Engineer: This site on a group-specific protein from Bacillus mixes exposed hydrophobic side chains with charged loops. How does a minibinder cover the greasy parts while accommodating the charges?

The target sequence is MNSYKLWLDGNEEFKHTELAETPSKAKYQFYKYLQDGIWETDFKTFLKYVRCRKVRRADITCMFGDKKQFERMCELRKIKFAYQGMKIEVCGQVGIIVGSTSGLNLQVSYYSDPWTSYNCHPYYETAYYDKKGNVVADYRKEIVTV

The 65-residue starting binder is LSAELLARLGGLSEEDIEGMSAAIAARLIKQFKKEKGEDAELDDDDEELIAELVEEFFERFLLPN

Modelled complex:
């Protein structure tokens, strides 16, 4: 599912947004939307004047950074179990892995500050969690007990 | 999130679900504004898509086997 901006050639000030799997579906949806007296000619003629621009991918991977860079970092850091979207705890704060840096560190979004992407060392006070909530790797210092 | 999906996320606490949803939504909003321009506002269609992508995230990355 993608977001598309559509307009008629020569009338760019009236842009319309459609959610569709393909540009062709988005154009047909826009054509049907215009049928209420805005566009009175056939679909074939409409296609000559419609302009369509994909605004963004409707795929969750758009929230992540470069996947190749991330996978390379994981290989070099020997954390191949890690993936973008994985639950992580860093210095006592829980969040998700959203990507990597060119400096071979993680980018993390914490629950407590979701608007900031933090640069985190993959081993410093870090624990990684699987989909079942189990710790799969634990680089934290000895757990402080009472 | 749908009730069916929430039931299947048994390895995640309510706090995890809420916190992850907030983190994912915030990052998607930033990405959409980056793509549309710094001054662009998100419309109702954008907000609907973000909600769908948050649900997709849990389905693709966090459902236990």
């Amino acid at each position: 599912m993608n977001s598309y901006k559509l307009w008629l050639d020569g009338n760019e000030e009236f842009k319309h947004t459609e959610l569709a799997e393909t540009p062709s579906k988005a154009k047909y949806q826009f054509y049907k939307y215009l049928q209420d007296g805005i566009w009175e000619t056939d679909f074939k003629t409409f296609l000559k004047y419609v302009r369509c621009r994909k605004v963004r991918r409707a795929d969750i991977t758009c929230m992540f950074g470069d996947k190749k860079q991330f996978e390379r970092m994981c290989e070099l850091r020997k954390i191949k179990f890690a993936y973008q979207g994985m639950k992580i705890e860093v210095c006592g704060q829980v969040g998700i892995i959203v990507g990597s840096t060119s400096g071979l560190n993680l980018q993390v979004s914490y629950y407590s500050d979701p608007w900031t992407s933090y640069n985190c060392h993959p081993y410093y006070e870090t624990a990684y969690y699987d989909k079942k909530g189990n710790v799969v790797a634990d680089y934290r210092k000895e757990i402080v007990t009472v | 999130l749908s009730a069916e999906l929430l039931a299947r996320l048994g390895g995640l606490s309510e706090e995890d679900i809420e916190g992850m949803s907030a983190a994912i939504a915030a990052r998607l909003i930033k990405q959409f504004k980056k793509e549309k321009g710094e001054d662009a506002e998100l419309d109702d269609d954008d907000e609907e898509l973000i909600a769908e992508l948050v649900e997709e995230f849990f389905e693709r990355f966090l459902l236990p086997n």

Analyst: We can compare variants, each against the best design so far, the parent. All structures and effects here are computed predictions, with no binding measurements behind them.

Engineer: Take binder Leu12 to Tyr. This loop leucine has no consistent partner on the target.

Analyst: The change is predicted to strengthen binding and is carried forward. Tyr12 lies against target Lys87 and Lys131, probably because its broad ring can reach their hydrocarbon stems.

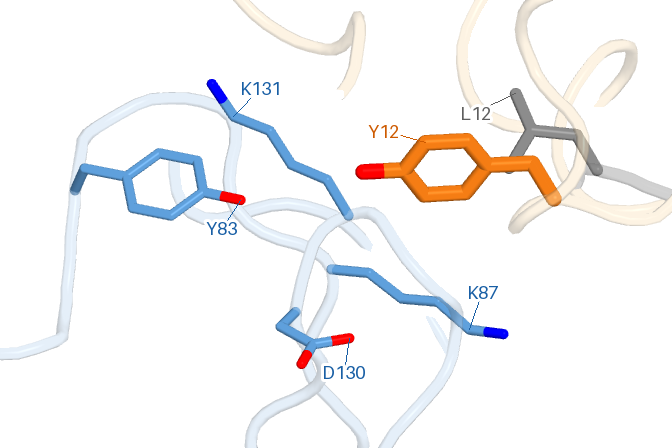
Leu12 to Tyr, with the old side chain gray, the new one orange, and target residues, including Lys87 and Lys131, blue. Only one of the repeated predictions is pictured each time, with dashes for its possible hydrogen bonds; the text follows the consensus of the predictions, so the two can differ.

Engineer: What about Gly11 to Ile with Glu56 to Asp? The loop glycine grazes target Lys131 through Gly133, while Glu56, in helix 3, meets target Ile60 near Asp59.

Analyst: The pair scores far below the parent. Ile11 contacts target Lys132, while Asp56 loses Ile60 and remains near the like-charged Asp59. Binder Tyr12 also loses target Lys87. Replacing a flexible glycine may strain the loop, but neither change is tested alone.

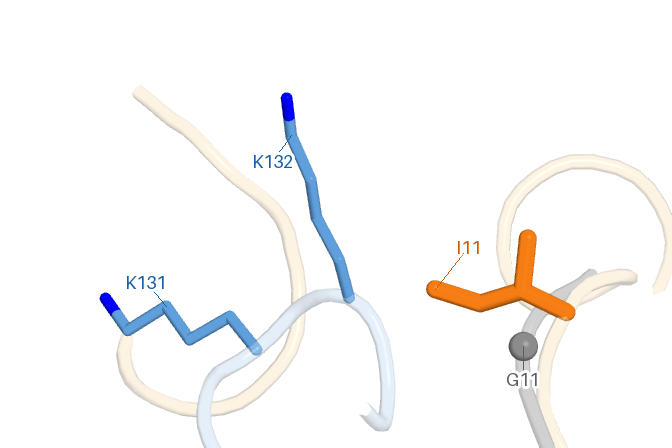
Gly11 to Ile beside target Lys131 and Lys132, with the old binder overlaid on the new pose.

Engineer: And Ile24 to Glu with Asp45 to Ser? Ile24, in helix 2, rests on target Met63 and Ile96; Asp45, in helix 3, has no regular partner.

Analyst: Predicted affinity decreases sharply, and no reliable bound arrangement emerges. Burying a carboxylate against hydrophobic residues is a plausible cause, though Ser45 may contribute.

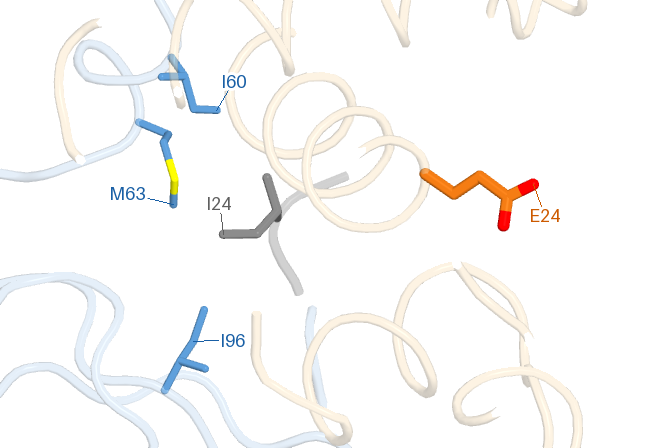
Ile24 to Glu near target Ile60, Met63 and Ile96, with the variant overlaid on the parent's pose.

Engineer: In helix 2, consider Gly19 to Ile with Ala26 to Val. The glycine brushes target Tyr111, and the alanine sits against Pro114 and Trp115.

Analyst: Together they are predicted to be harmless, so the parent stays. Both positions keep their partners. Elsewhere, contacts gained around target Ser109, Tyr111 and Pro114 may offset those lost at Lys87 and Lys131.

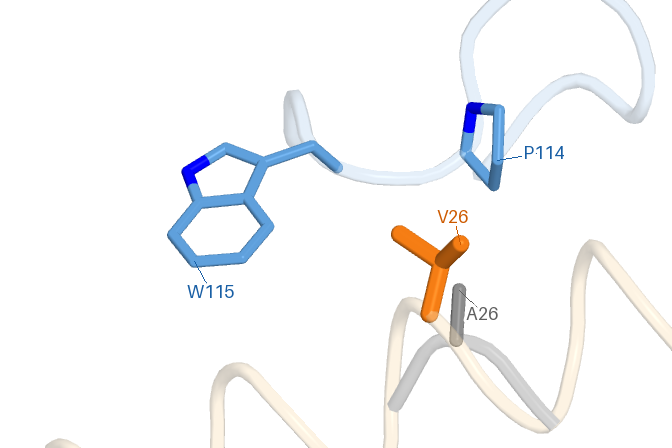
Ala26 to Val beside target Pro114 and Trp115.

Engineer: How does Phe61 to Tyr fare? This helix 3 ring covers target Ile60 and Phe64, and its backbone hydrogen-bonds to Lys131.

Analyst: It scores about level with the parent and is set aside. The same contacts persist, suggesting the hydroxyl adds little here.

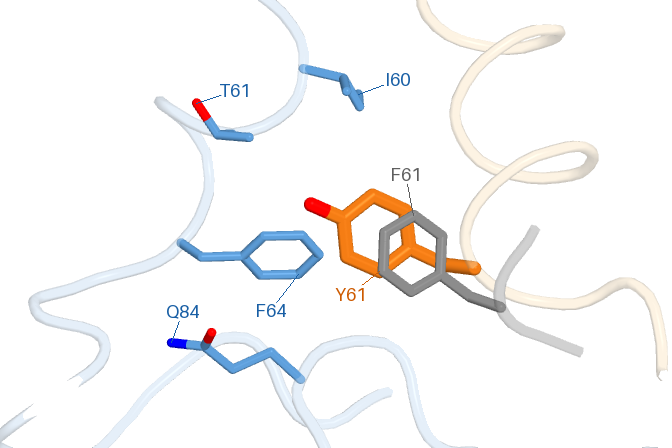
Phe61 to Tyr among target Ile60, Thr61, Phe64 and Gln84.

Engineer: Glu56 to Lys reverses the charge near target Asp59, at a position touching Ile60. What follows?

Analyst: Predicted affinity is essentially unchanged, and Glu56 stays. The lysine has no lasting target contact, so relief from repulsion may be cancelled by lost packing.

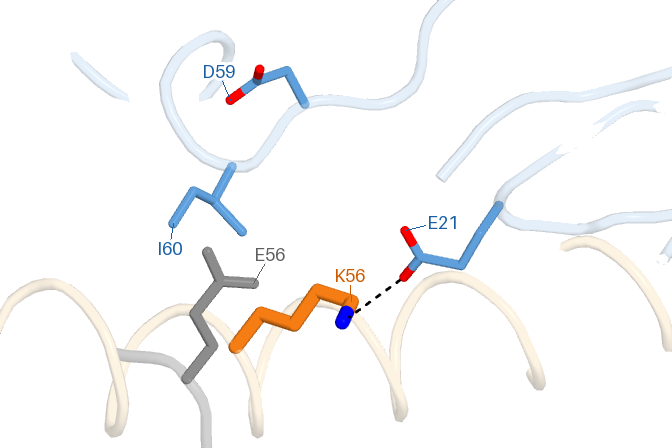
Glu56 to Lys with target Glu21, Asp59 and Ile60.

Engineer: What of Leu49 to Arg, where helix 3 just skims target Ala58?

Analyst: The calculation has no real preference, so the parent stands. Arginine also only skims Ala58, and its charge can probably remain in water.

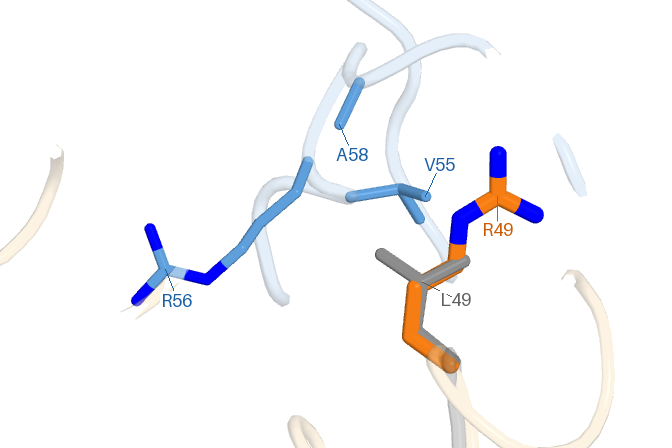
Leu49 to Arg near target Val55, Arg56 and Ala58, with the old binder overlaid on the new pose.

Engineer: And Phe57 to Tyr? This helix 3 ring lies on target Ile60, Phe64 and Gly85.

Analyst: It is predicted to be harmless and is not adopted. Tyrosine keeps that packing and hydrogen-bonds to the Gly85 backbone. The bond may merely repay the cost of taking the hydroxyl out of water.

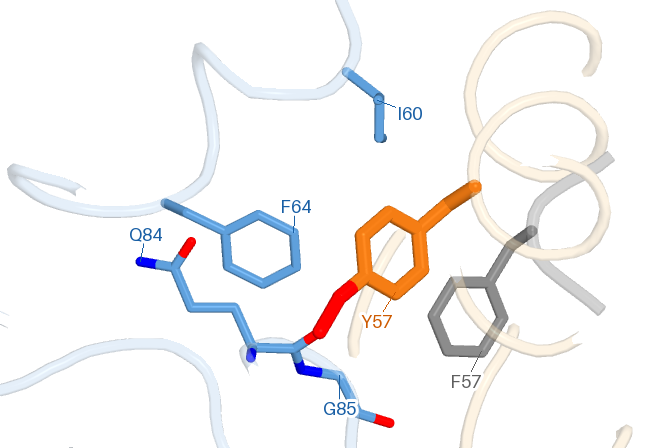
Phe57 to Tyr among target Ile60, Phe64, Gln84 and Gly85.

Engineer: Suppose Ala26 to Val comes with Leu53 to Asn. Ala26 meets target Pro114 and Trp115; Leu53, in helix 3, meets Ala58, Asp59 and Ile60.

Analyst: The variant roughly ties the parent, which stays. Val26 keeps its partners, while Asn53 disengages. New salt bridges, from binder Glu48 to target Lys5 and binder Glu56 to target Arg57, may compensate.

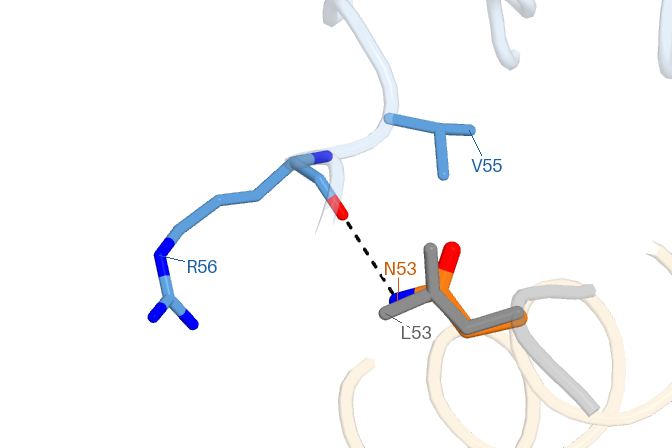
Leu53 to Asn with target Val55 and Arg56, the old binder overlaid on the new pose.

Engineer: What does Leu49 to Val do to that glancing contact with target Ala58?

Analyst: Predicted binding holds steady, and Leu49 is retained. Valine grazes target Ser3, Thr17, Leu19 and Ala58, apparently too lightly to matter.

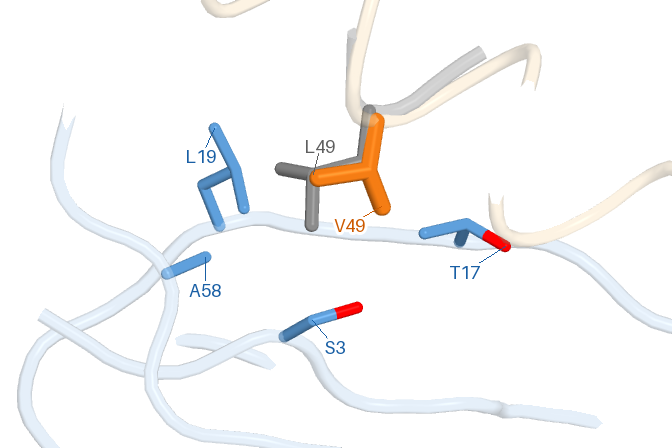
Leu49 to Val near target Ser3, Thr17, Leu19 and Ala58, with the old binder overlaid on the new pose.

Engineer: How about Tyr12 to Phe with Glu47 to Tyr? Tyr12 leans on target Lys87 and Lys131; Glu47, in helix 3, has no settled contact.

Analyst: The pair is neutral in the calculation and is not kept. Phe12 holds both lysines and Tyr47 finds no partner, suggesting that position 12 relies on the ring more than the hydroxyl.

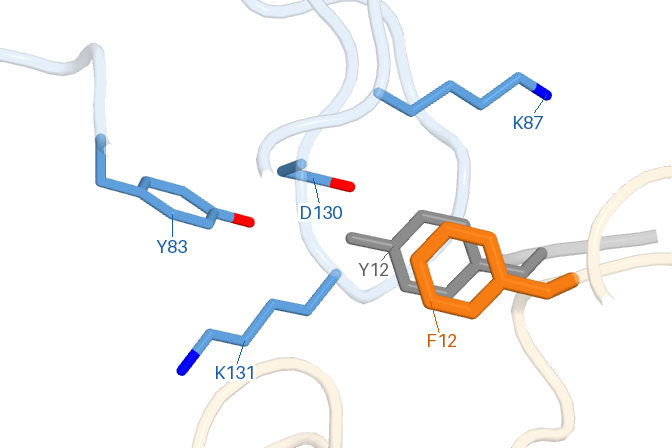
Tyr12 to Phe among target Tyr83, Lys87, Asp130 and Lys131.

Engineer: And Lys36 to Leu in helix 2, with Asp46 to Trp in helix 3? Neither original residue consistently reaches the target.

Analyst: Predicted affinity hardly moves, so the parent remains. Both new residues contact target Thr17, and Trp46 adds Leu19. These peripheral patches may be too exposed to contribute much.

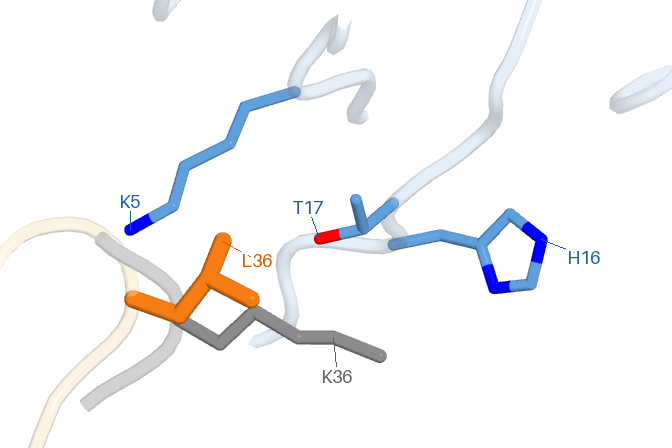
Lys36 to Leu near target Lys5, His16 and Thr17.

Engineer: Consider Met20 to Leu. This helix 2 methionine spans target Lys87, Ile96 and Tyr111.

Analyst: That is predicted to weaken binding. Leucine keeps Ile96 and Tyr111 but loses Lys87, and binder Asp16 loses its hydrogen bond to Tyr111. A flexible, unbranched chain probably fits this space better.

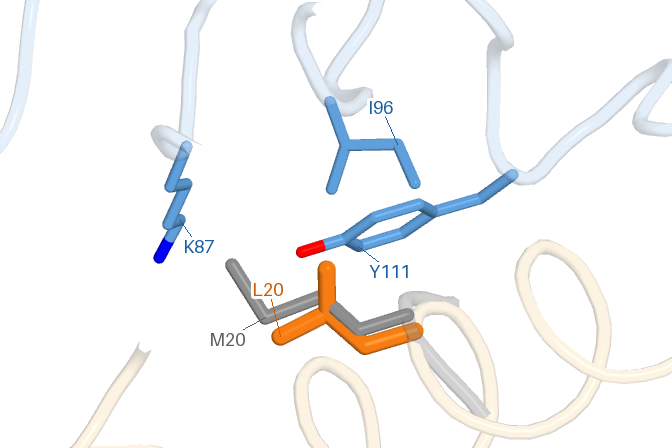
Met20 to Leu among target Lys87, Ile96 and Tyr111.

Engineer: One turn along, Ala23 touches target Ile96. What happens with Ala23 to Ile?

Analyst: Predicted affinity increases, and this becomes the parent. Ile23 keeps Ile96 and also reaches target Ser109, Tyr110, Tyr111 and Pro114, apparently filling a hollow that alanine leaves open.

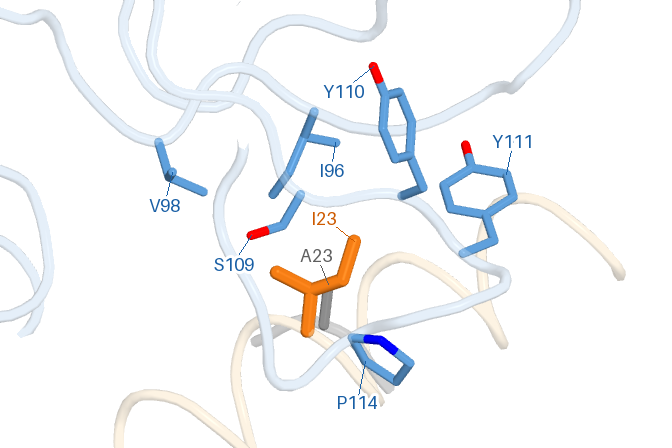
Ala23 to Ile among target Ile96, Ser109, Tyr110, Tyr111 and Pro114.

Engineer: And Asp16 to Phe? This helix 2 aspartate forms a salt bridge with target Lys87 and a hydrogen bond with Tyr111.

Analyst: It is strongly disfavored by the calculation. The ring meets target Lys87 and Val94 but can make neither polar interaction, and binder Tyr12 and Met20 both lose Lys87. The aspartate probably holds that lysine in place for its neighbors.

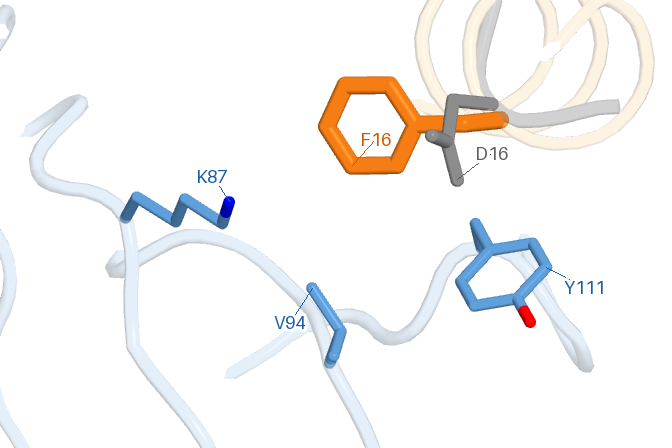
Asp16 to Phe near target Lys87, Val94 and Tyr111, with the old binder overlaid on the new pose.

Engineer: What about Ala26 to Tyr? In this parent, the alanine rests on target Trp115.

Analyst: It scores about the same, and Ala26 stays. Tyrosine touches both Pro114 and Trp115. Since valine is also tolerated, this position seems open enough for various sizes.

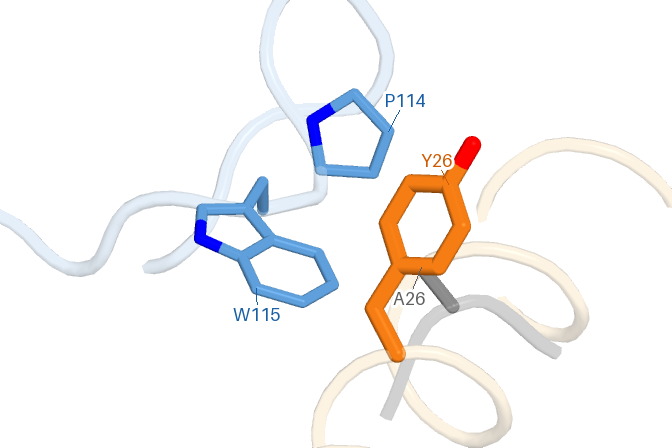
Ala26 to Tyr beside target Pro114 and Trp115.

Engineer: How does Leu62 to Tyr compare? This helix 3 leucine lightly brushes target Gly85 and Lys131.

Analyst: It is predicted to be harmful. Tyr62 hydrogen-bonds to the Gly85 backbone and lies against Lys131, but binder Leu63 loses its backbone bond to Lys131, and binder Tyr12 loses target Lys87. Accommodating the ring may disturb more than it adds.

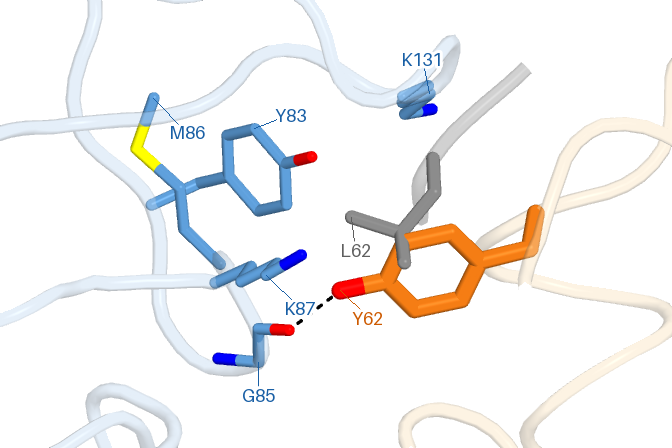
Leu62 to Tyr near target Gly85, Lys87 and Lys131.

Engineer: And Leu28 to Ala with Phe61 to Tyr? Leu28, in helix 2, contacts target Ile60 and Met63; Phe61 now covers Ile60, Thr61 and Phe64.

Analyst: The pair is favored by the calculation and is kept. Ala28 only grazes Met63, Tyr61 trades Thr61 for target Gln84, and binder Leu53 gains target Asp59 and Met63. The smaller alanine may let the helices settle differently. Tyr61 alone is neutral on an earlier parent, but Ala28 is never tested alone, so the credit belongs to the pair.

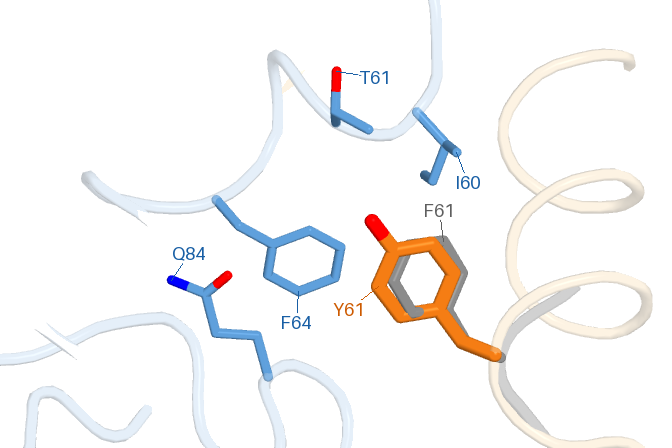
Phe61 to Tyr beside target Ile60, Thr61, Phe64 and Gln84.

Engineer: Which design ranks highest overall?

Analyst: The one combining Leu12 to Tyr, Ala23 to Ile, Leu28 to Ala and Phe61 to Tyr. It scores far above the start, with a confidently predicted interface.

Its sequence is LSAELLARLGGYSEEDIEGMSAIIAARAIKQFKKEKGEDAELDDDDEELIAELVEEFFERYLLPN

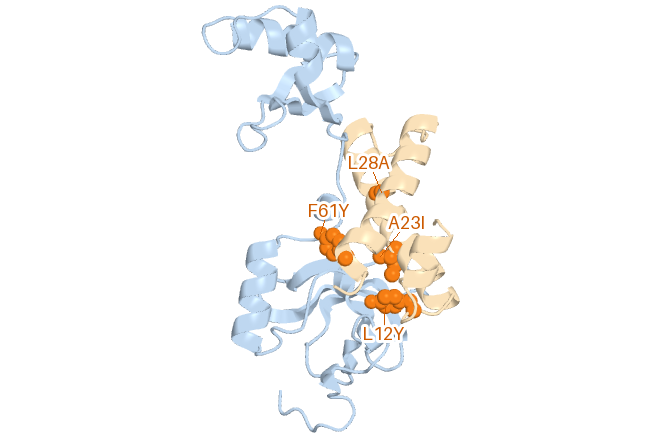
The final complex, with the target pale blue, the binder pale orange, and side chains that differ from the start as orange spheres.

Engineer: So what does this target want from a binder?

Analyst: Around target Lys87, the predictions favor an aromatic ring at binder position 12, aspartate at 16 and methionine at 20. They favor isoleucine at 23 against target Ile96 and Tyr111, and probably a hydrophobic residue at 24. Rings at 57 and 61 cover target Ile60 and Phe64, with Tyr61 favored alongside a small residue at 28. Binder Arg27 and Lys30 hydrogen-bond to the target backbone at Met63 and Trp115, though no trial varies them.

The predictions argue against trading the charge at 16 for a ring, leucine at 20, tyrosine at 62, and the pairs Ile11 with Asp56 and Glu24 with Ser45. Positions 26 and 49 tolerate variety, and extra contacts there or at the rim bring little predicted gain.